Tuning a minibinder against thioredoxin

The target is a thioredoxin from the Terrabacteria group: MMSNVKEFTDENFDIELKNTTDPVIVDFFAPWCGHCRTQGPIIDKLADELDGKAVVAKLNVDENREKAAEFFISGIPAILVFKNGKLVEQKAGVQQLEELKKLVSKHENN

The starting binder is an 80-residue miniprotein: EEIEKFLLLLIRYLSTKRSDDHYYFSDEEIEGIRRFARYYVENGDDEFISRFLRRNANERERRKVYRVLRRWRRRLRLRR

Predicted complex (target, then binder):
């Protein structure tokens, strides 16, 4: 089974944002985080449902602390949505699939 | 002073290694880092920051701090 969730890093984050006009939703997580393990499968489903409509990605904050600092991440999981390279949504804690769809759909037409 | 406090906090944020815990910072601490980011983008004193980092961070930590500072300048540099 392949995942449609892209892996973002300190190195590729900005490039990935510039390479698309679709909304980009990023799950900031860590492997040791229990709530993040709840969020992960939901993000996987989101990626499958939004294939071709939005970029769904994840970022491991233990390995990518510079991006976590850049966006002032205080706790995880954190969900950030970008459109046209700009942060347009930021939510802390586990978000259910329908909420994630709403966050993305707000920005599909921009 | 406040600038030094927030810069130490940023160094810790970038350097903390955790196996089973959070690097959560309080809302006040994050607001402090955000205020420092704004100060740096608007008024950055690179000589002071360089001296402070040499005394309080190793080379790896300094590189991470400088990359974040540069990214803040790009992202937070106001589109006036």
């Amino acid at each position: 089974m392949m995942s449609n969730v892209k892996e973002f890093t300190d190195e590729n984050f900005d490039i990935e944002l510039k390479n698309t006009t679709d909304p980009v939703i990023v799950d900031f997580f860590a492997p040791w985080c229990g709530h993040c393990r709840t969020q992960g499968p939901i993000i996987d489903k989101l990626a499958d449902e939004l294939d071709g409509k939005a970029v769904v990605a994840k970022l491991n904050v233990d390995e990518n602390r510079e991006k976590a600092a850049e966006f002032f991440i205080s706790g995880i999981p954190a969900i950030l949505v970008f459109k046209n390279g700009k942060l347009v949504e930021q939510k802390a804690g586990v978000q259910q699939l329908e909420e994630l769809k709403k966050l993305v759909s707000k920005h599909e037409n921009n | 002073e406040e600038i030094e406090k927030f810069l130490l906090l940023l160094i810790r944020y970038l350097s903390t290694k955790r196996s089973d815990d959070h690097y959560y910072f309080s809302d006040e601490e994050i607001e402090g880092i955000r205020r420092f980011a704004r100060y740096y983008v608007e008024n950055g004193d690179d000589e002071f920051i360089s001296r402070f980092l040499r005394r309080n961070a190793n080379e790896r930590e300094r590189r991470k701090v400088y990359r974040v500072l540069r990214r803040w300048r790009r992202r937070l540099r106001l589109r006036r």

The site centers on a target helix running from R65 to F71 and the loop after it, F72 to I76, with D14, W32 and G85 nearby. The binder's first and fourth helices meet the target helix, its second helix covers F72, and a binder loop lies along the target loop. Every structure and outcome here is computed, and none is measured.

Each mutant is built on the best design so far, the current lead, and compared with it. Mutations are always in the binder.

Is I33E with R75Q a gain or a loss? Binder I33 rests against target F72, while binder R75 forms salt bridges with target D14 and E70, touches F71 and hydrogen-bonds to the G85 backbone. The prediction is a loss. No reliable pose emerges, but a carboxylate beside an aromatic ring and the loss of arginine's charge are both plausible costs.

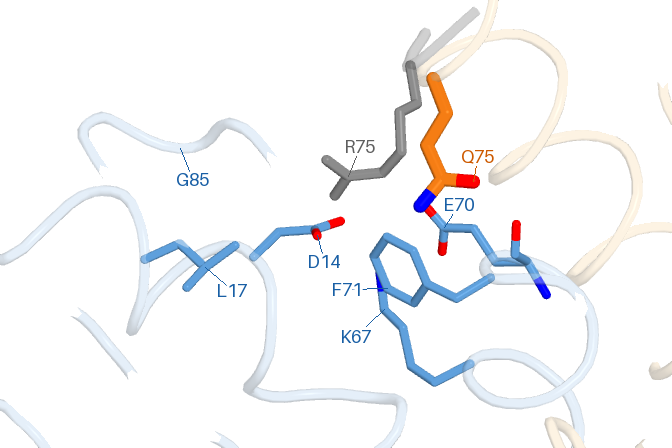
R75Q overlaid on the earlier pose, with the old side chain gray, the new one orange, and target residues including D14, E70 and F71 blue. Throughout, dashed lines are the polar contacts of just the one model drawn; the description keeps to bonds found in a majority of the models.

Is the combination of I33M, R67K and R75L bad news? It changes the same positions, plus binder R67, which pairs with target E66. Yes, predicted binding suffers. The binding geometry is uncertain. Methionine stays greasy and lysine stays positive, so suspicion falls on L75, which cannot form salt bridges, though nothing isolates it.

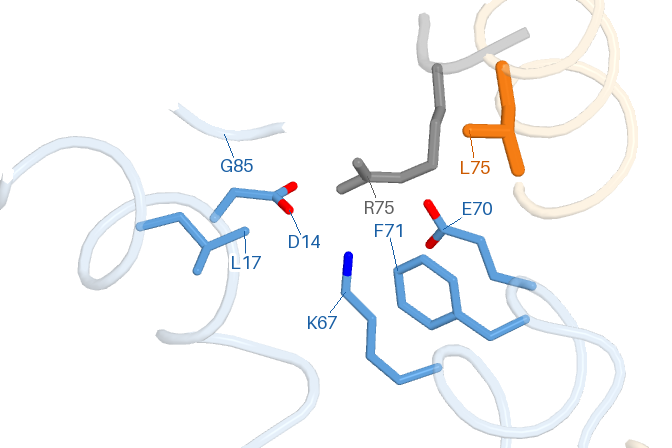
R75L near target D14, E70, F71 and G85.

Does A37M help or hurt? Binder A37, in the second helix, sits against target F72. It is predicted to hurt. The mutant cannot be placed with confidence, and a reasonable guess is that a space suited to a methyl group cannot hold methionine.

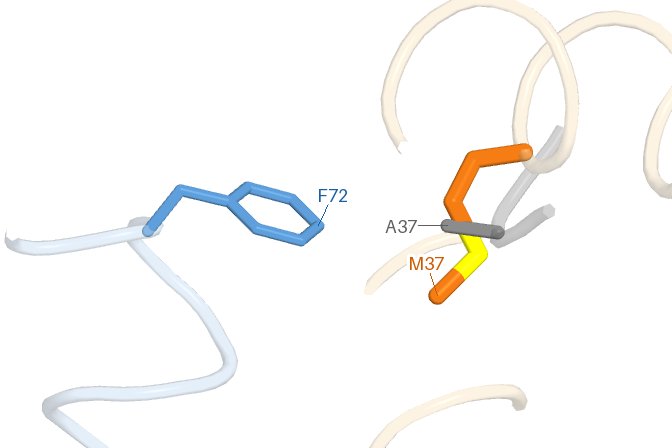
A37M beside target F72.

How would the binder fare with Y24T? Its loop residue Y24 lies across target S74, G75 and I76 and hydrogen-bonds to the I76 backbone. Likely on par with the current lead, which stays. T24 makes no lasting contact, but a salt bridge appears between binder R18 and target D62. That may offset the loss, or the tyrosine may contribute less than its contacts suggest.

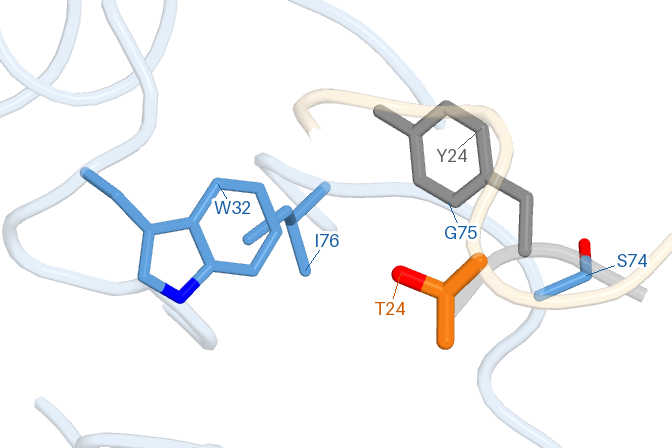
Y24T with target W32, S74, G75 and I76.

Do H22F and R75S add up to a gain or a loss? Binder H22, in the loop, has no stable target partner, whereas R75 bridges to target D14 and E70. A loss, by the computation. There is no dependable pose to inspect, but removing R75 is a common thread with earlier setbacks, hinting that its reach and charge matter.

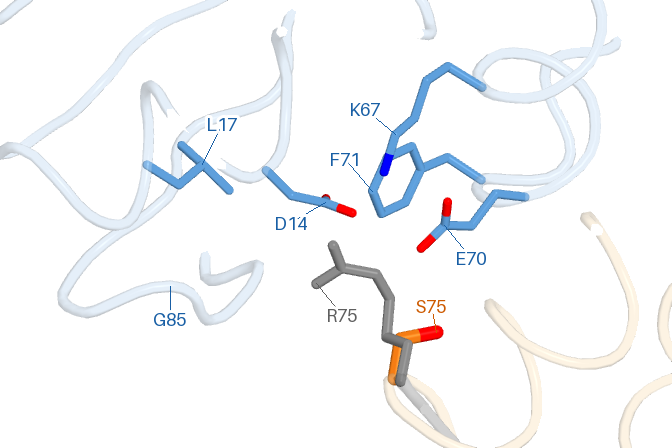
R75S near target D14, E70, F71 and G85.

Are R18L and D21L bad news for binding? Both lie in the binder's loop, where R18 only grazes target R65 and D21 has no regular partner. Yes, binding is expected to weaken. The pose is unresolved, and the sparse original contacts do not explain the result. Perhaps replacing charges with leucines changes how the loop sits.

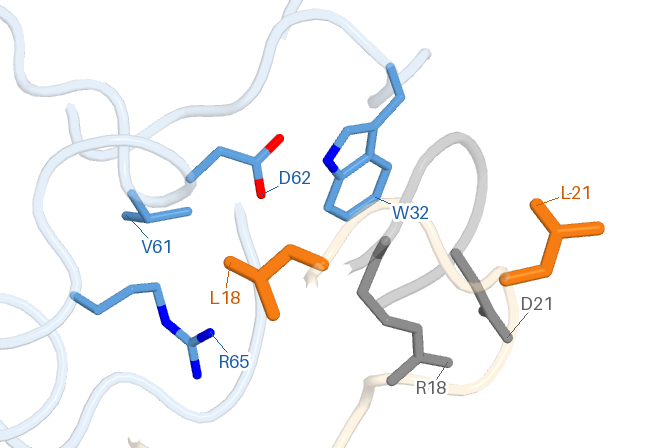
R18L and D21L with target W32, V61, D62 and R65.

Do D21G, R71H and W72H help or hurt? Binder D21 makes no stable contact, but R71 pairs with target E66, and W72 touches target E70 and F72 while hydrogen-bonding to the E70 backbone. They hurt, in the prediction. No clear pose results. Histidine may be too small to stand in for tryptophan, though the other mutations could share the blame.

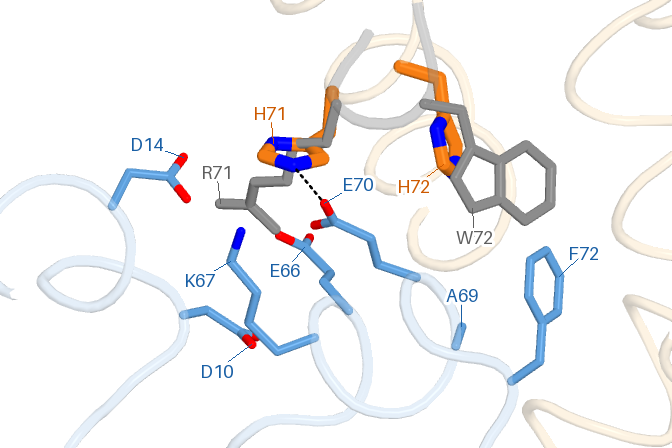
R71H and W72H near target E66, K67, E70 and F72.

How would a binder carrying L10Y and R74K fare? Its L10, in the first helix, just brushes target A69, and its R74 forms a salt bridge with target D14. It is predicted to fare worse. Its placement is uncertain, so crowding by tyrosine and the shorter reach of lysine remain only candidate reasons.

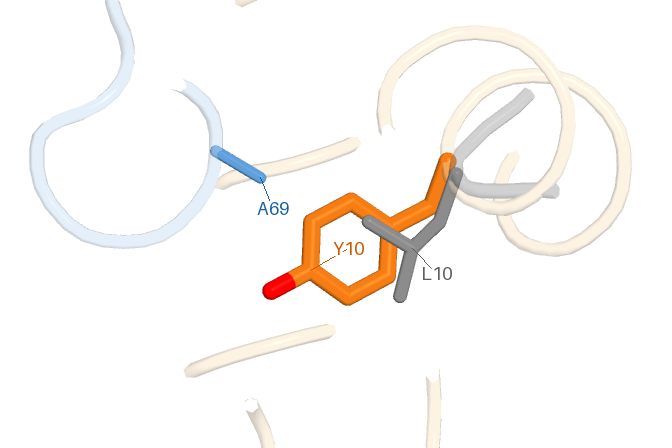
L10Y overlaid on the earlier pose, beside target A69.

Is V68E a gain or a loss? Binder V68, in the fourth helix, nestles against target E66 and A69. A predicted loss. Although no trustworthy pose emerges, the chemistry suggests why: a compact nonpolar side chain becomes a longer, negative one, close to the target's acidic E66 and E70.

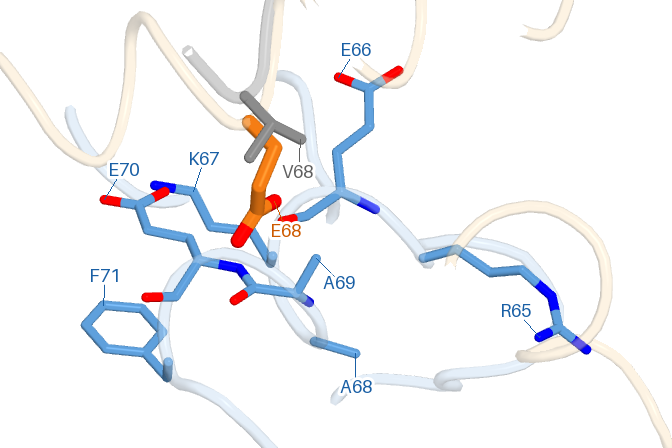
V68E overlaid on the earlier pose, facing target E66, A69 and E70.

Is Y24M bad news? It removes the binder tyrosine that spans target S74 to I76, along with its hydrogen bond. No, it is good news: predicted binding rises, and this mutant becomes the current lead. M24 touches target W32, I73 and S74. Its flexible, nonpolar chain probably reaches a hydrophobic patch that neither rigid tyrosine nor short threonine uses well.

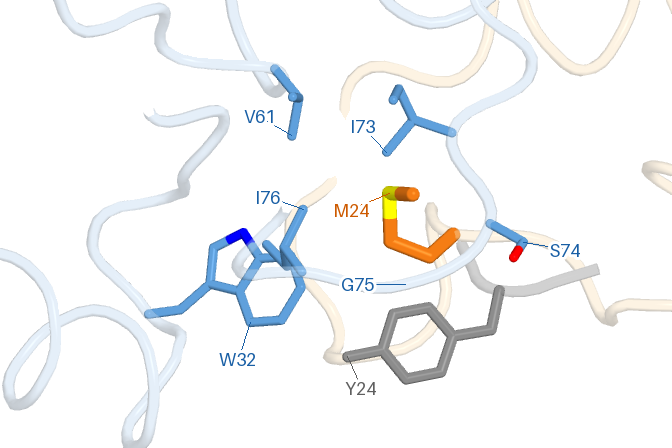
Y24M among target W32, I73, S74 and I76.

Do D21E and R71A help or hurt? Binder D21 still lacks a partner. In the current lead, R71 bridges to target D14 and E66 and touches E70, but also sits near the positive K67. They are predicted to help, and both are carried forward. A71 keeps only the E70 contact, E21 makes no steady contact, and binder Y13 loses touch with target A68. Relief from repulsion by K67 may outweigh the lost salt bridges, but D21E could also contribute.

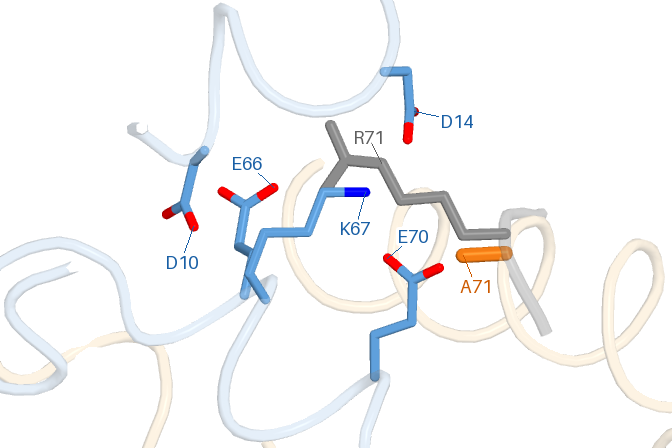
R71A near target D14, E66, K67 and E70.

How would L14Y with A71N fare? Binder L14 leans on target R65 and E66, and A71 on target E70. Far worse than the current lead, the prediction says. Both new residues keep those partners, N71 adds a hydrogen bond to E70, binder M24 reaches target I76, and binder K64 forms a salt bridge with E66. These contacts do not explain the drop. The larger side chains may strain the fit.

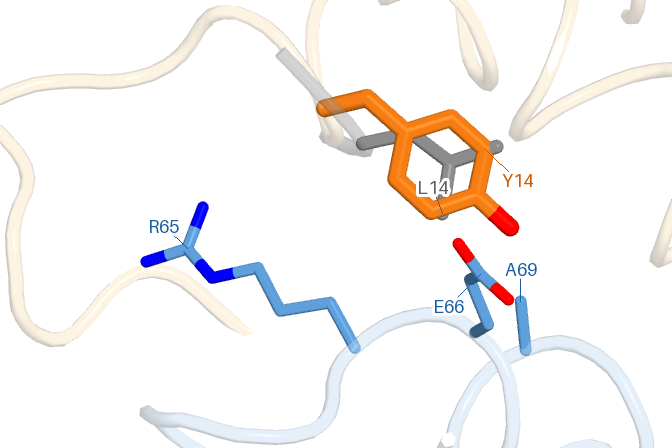
L14Y against target R65, E66 and A69.

Is Y13S a gain or a loss? Binder Y13, in the first helix, lies against target R65 and A69 and hydrogen-bonds to R65 through its backbone. The computed result is a loss. S13 only skims R65, so the likely cost in this lead is the surface that the aromatic ring covers.

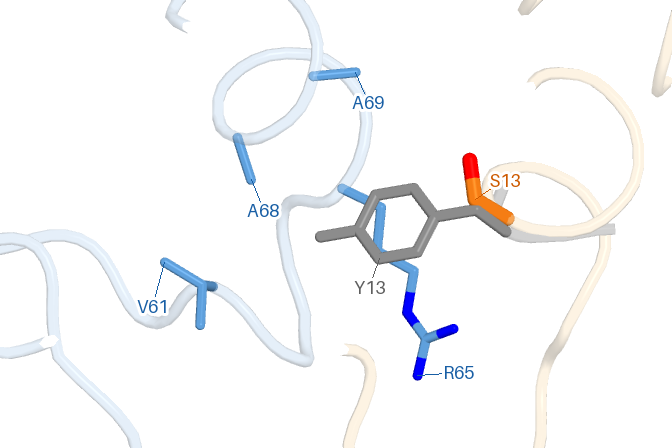
Y13S with target V61, R65, A68 and A69.

Is Y13S bad news when joined by K5R and K17Q? The binder again gives up the ring that meets target R65 and A69, while neither lysine has a steady target contact. Yes, modelled binding suffers. S13 keeps the backbone hydrogen bond to R65, and R5 and Q17 remain unengaged, which suggests that this bond cannot replace the ring's packing.

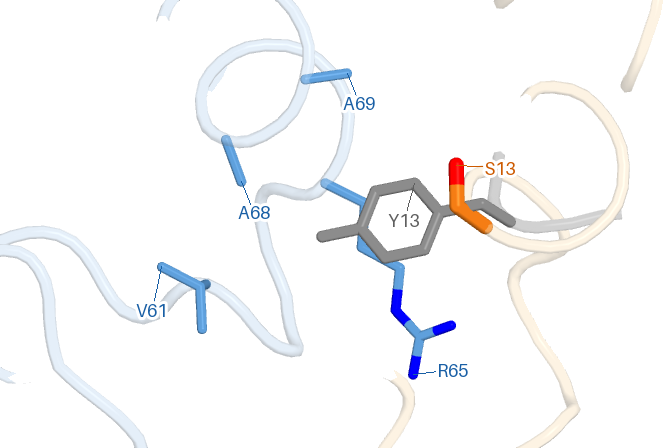
Y13S near target R65, A68 and A69.

Do K17Q, I30A and I33L help or hurt? Binder K17 has no regular partner, I30 touches target F72 and S74, and I33 also meets F72. They help predicted binding, and all three enter the current lead. A30 and L33 both stay on F72, while Q17 remains free. Elsewhere, binder Y13 regains target A68, and M24 extends to G75 and I76. Trimming and reshaping the second helix's face may let the binder settle more snugly, though no single mutation can take the credit.

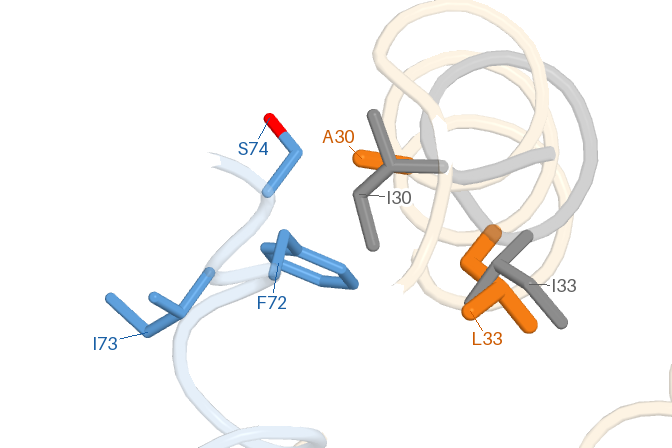
I30A and I33L around target F72, I73 and S74.

How would this lead fare with Y13S, N58T and L76I? Binder Y13 now covers target R65, A68 and A69, while N58 and L76 make no stable contact. It is expected to do about as well, so the current lead stays. S13 hardly reaches R65, but binder H22 gains a hydrogen bond to target D62. That bond, the accompanying mutations or the reshaped lead may cushion the loss of tyrosine, whose value seems to depend on context.

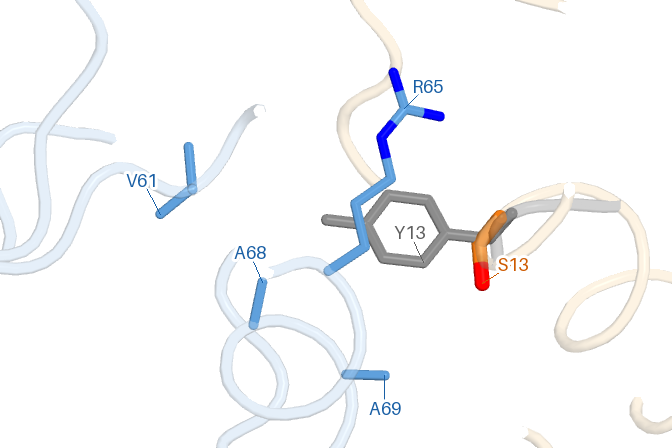
Y13S facing target V61, R65, A68 and A69.

Are H22P and R79A a gain or a loss? Binder H22 now rests on target W32, and R79, near the binder's end, has no lasting contact. Seemingly neither: the prediction is a wash, and neither is kept. P22 still touches W32, and binder R67 adds packing against target E66. The W32 contact apparently does not require histidine.

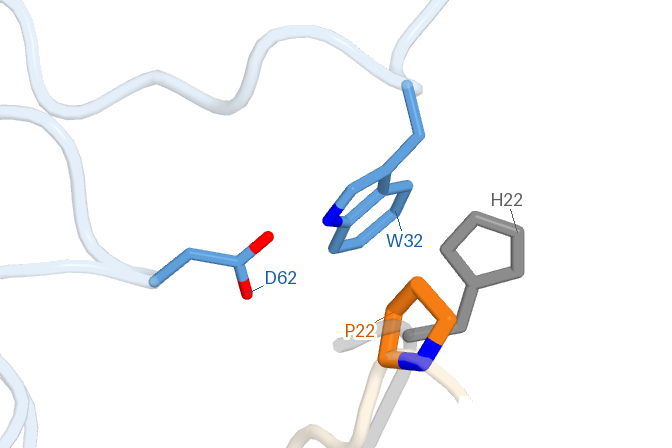
H22P beside target W32 and D62.

The best design overall carries K17Q, D21E, Y24M, I30A, I33L and R71A. It is predicted to bind far better than the start, with a confidently modelled interface.

Its sequence is: EEIEKFLLLLIRYLSTQRSDEHYMFSDEEAEGLRRFARYYVENGDDEFISRFLRRNANERERRKVYRVLRAWRRRLRLRR

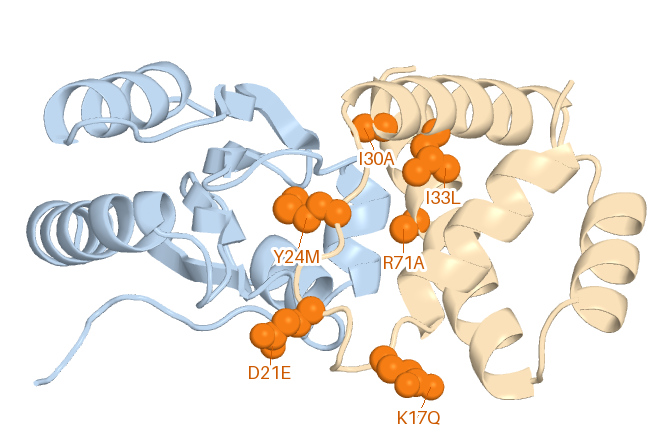
The final complex, with the target pale blue, the binder pale orange and the side chains that differ from the start as orange spheres.

What does this thioredoxin want from a binder? The predictions favor a close, largely nonpolar fit around target F72, supplied by binder A30, L33, R34, A37 and W72. Position 37 does better with alanine than with methionine. In the binder's loop, they favor a flexible hydrophobic side chain at 24, where methionine spans target W32 and I73 to I76.

Along the target helix, the favored design lays Y13, L14 and V68 over target R65, E66 and A69. The ring at 13 is worth keeping, although one mutant manages without it. Binder R67, R74 and R75 pair with target E66, D14 and E70, respectively. Every mutant replacing one of these arginines is predicted to bind worse, though each has other mutations too. Position 71, near target K67, can do without a positive charge and is alanine in the best design.

The predictions argue against bulk at 37, an acid at 68 and, less certainly, an acid at 33 or leucines at 18 and 21. They argue strongly against combining L14Y with A71N, a mutant that gains contacts and still fares far worse.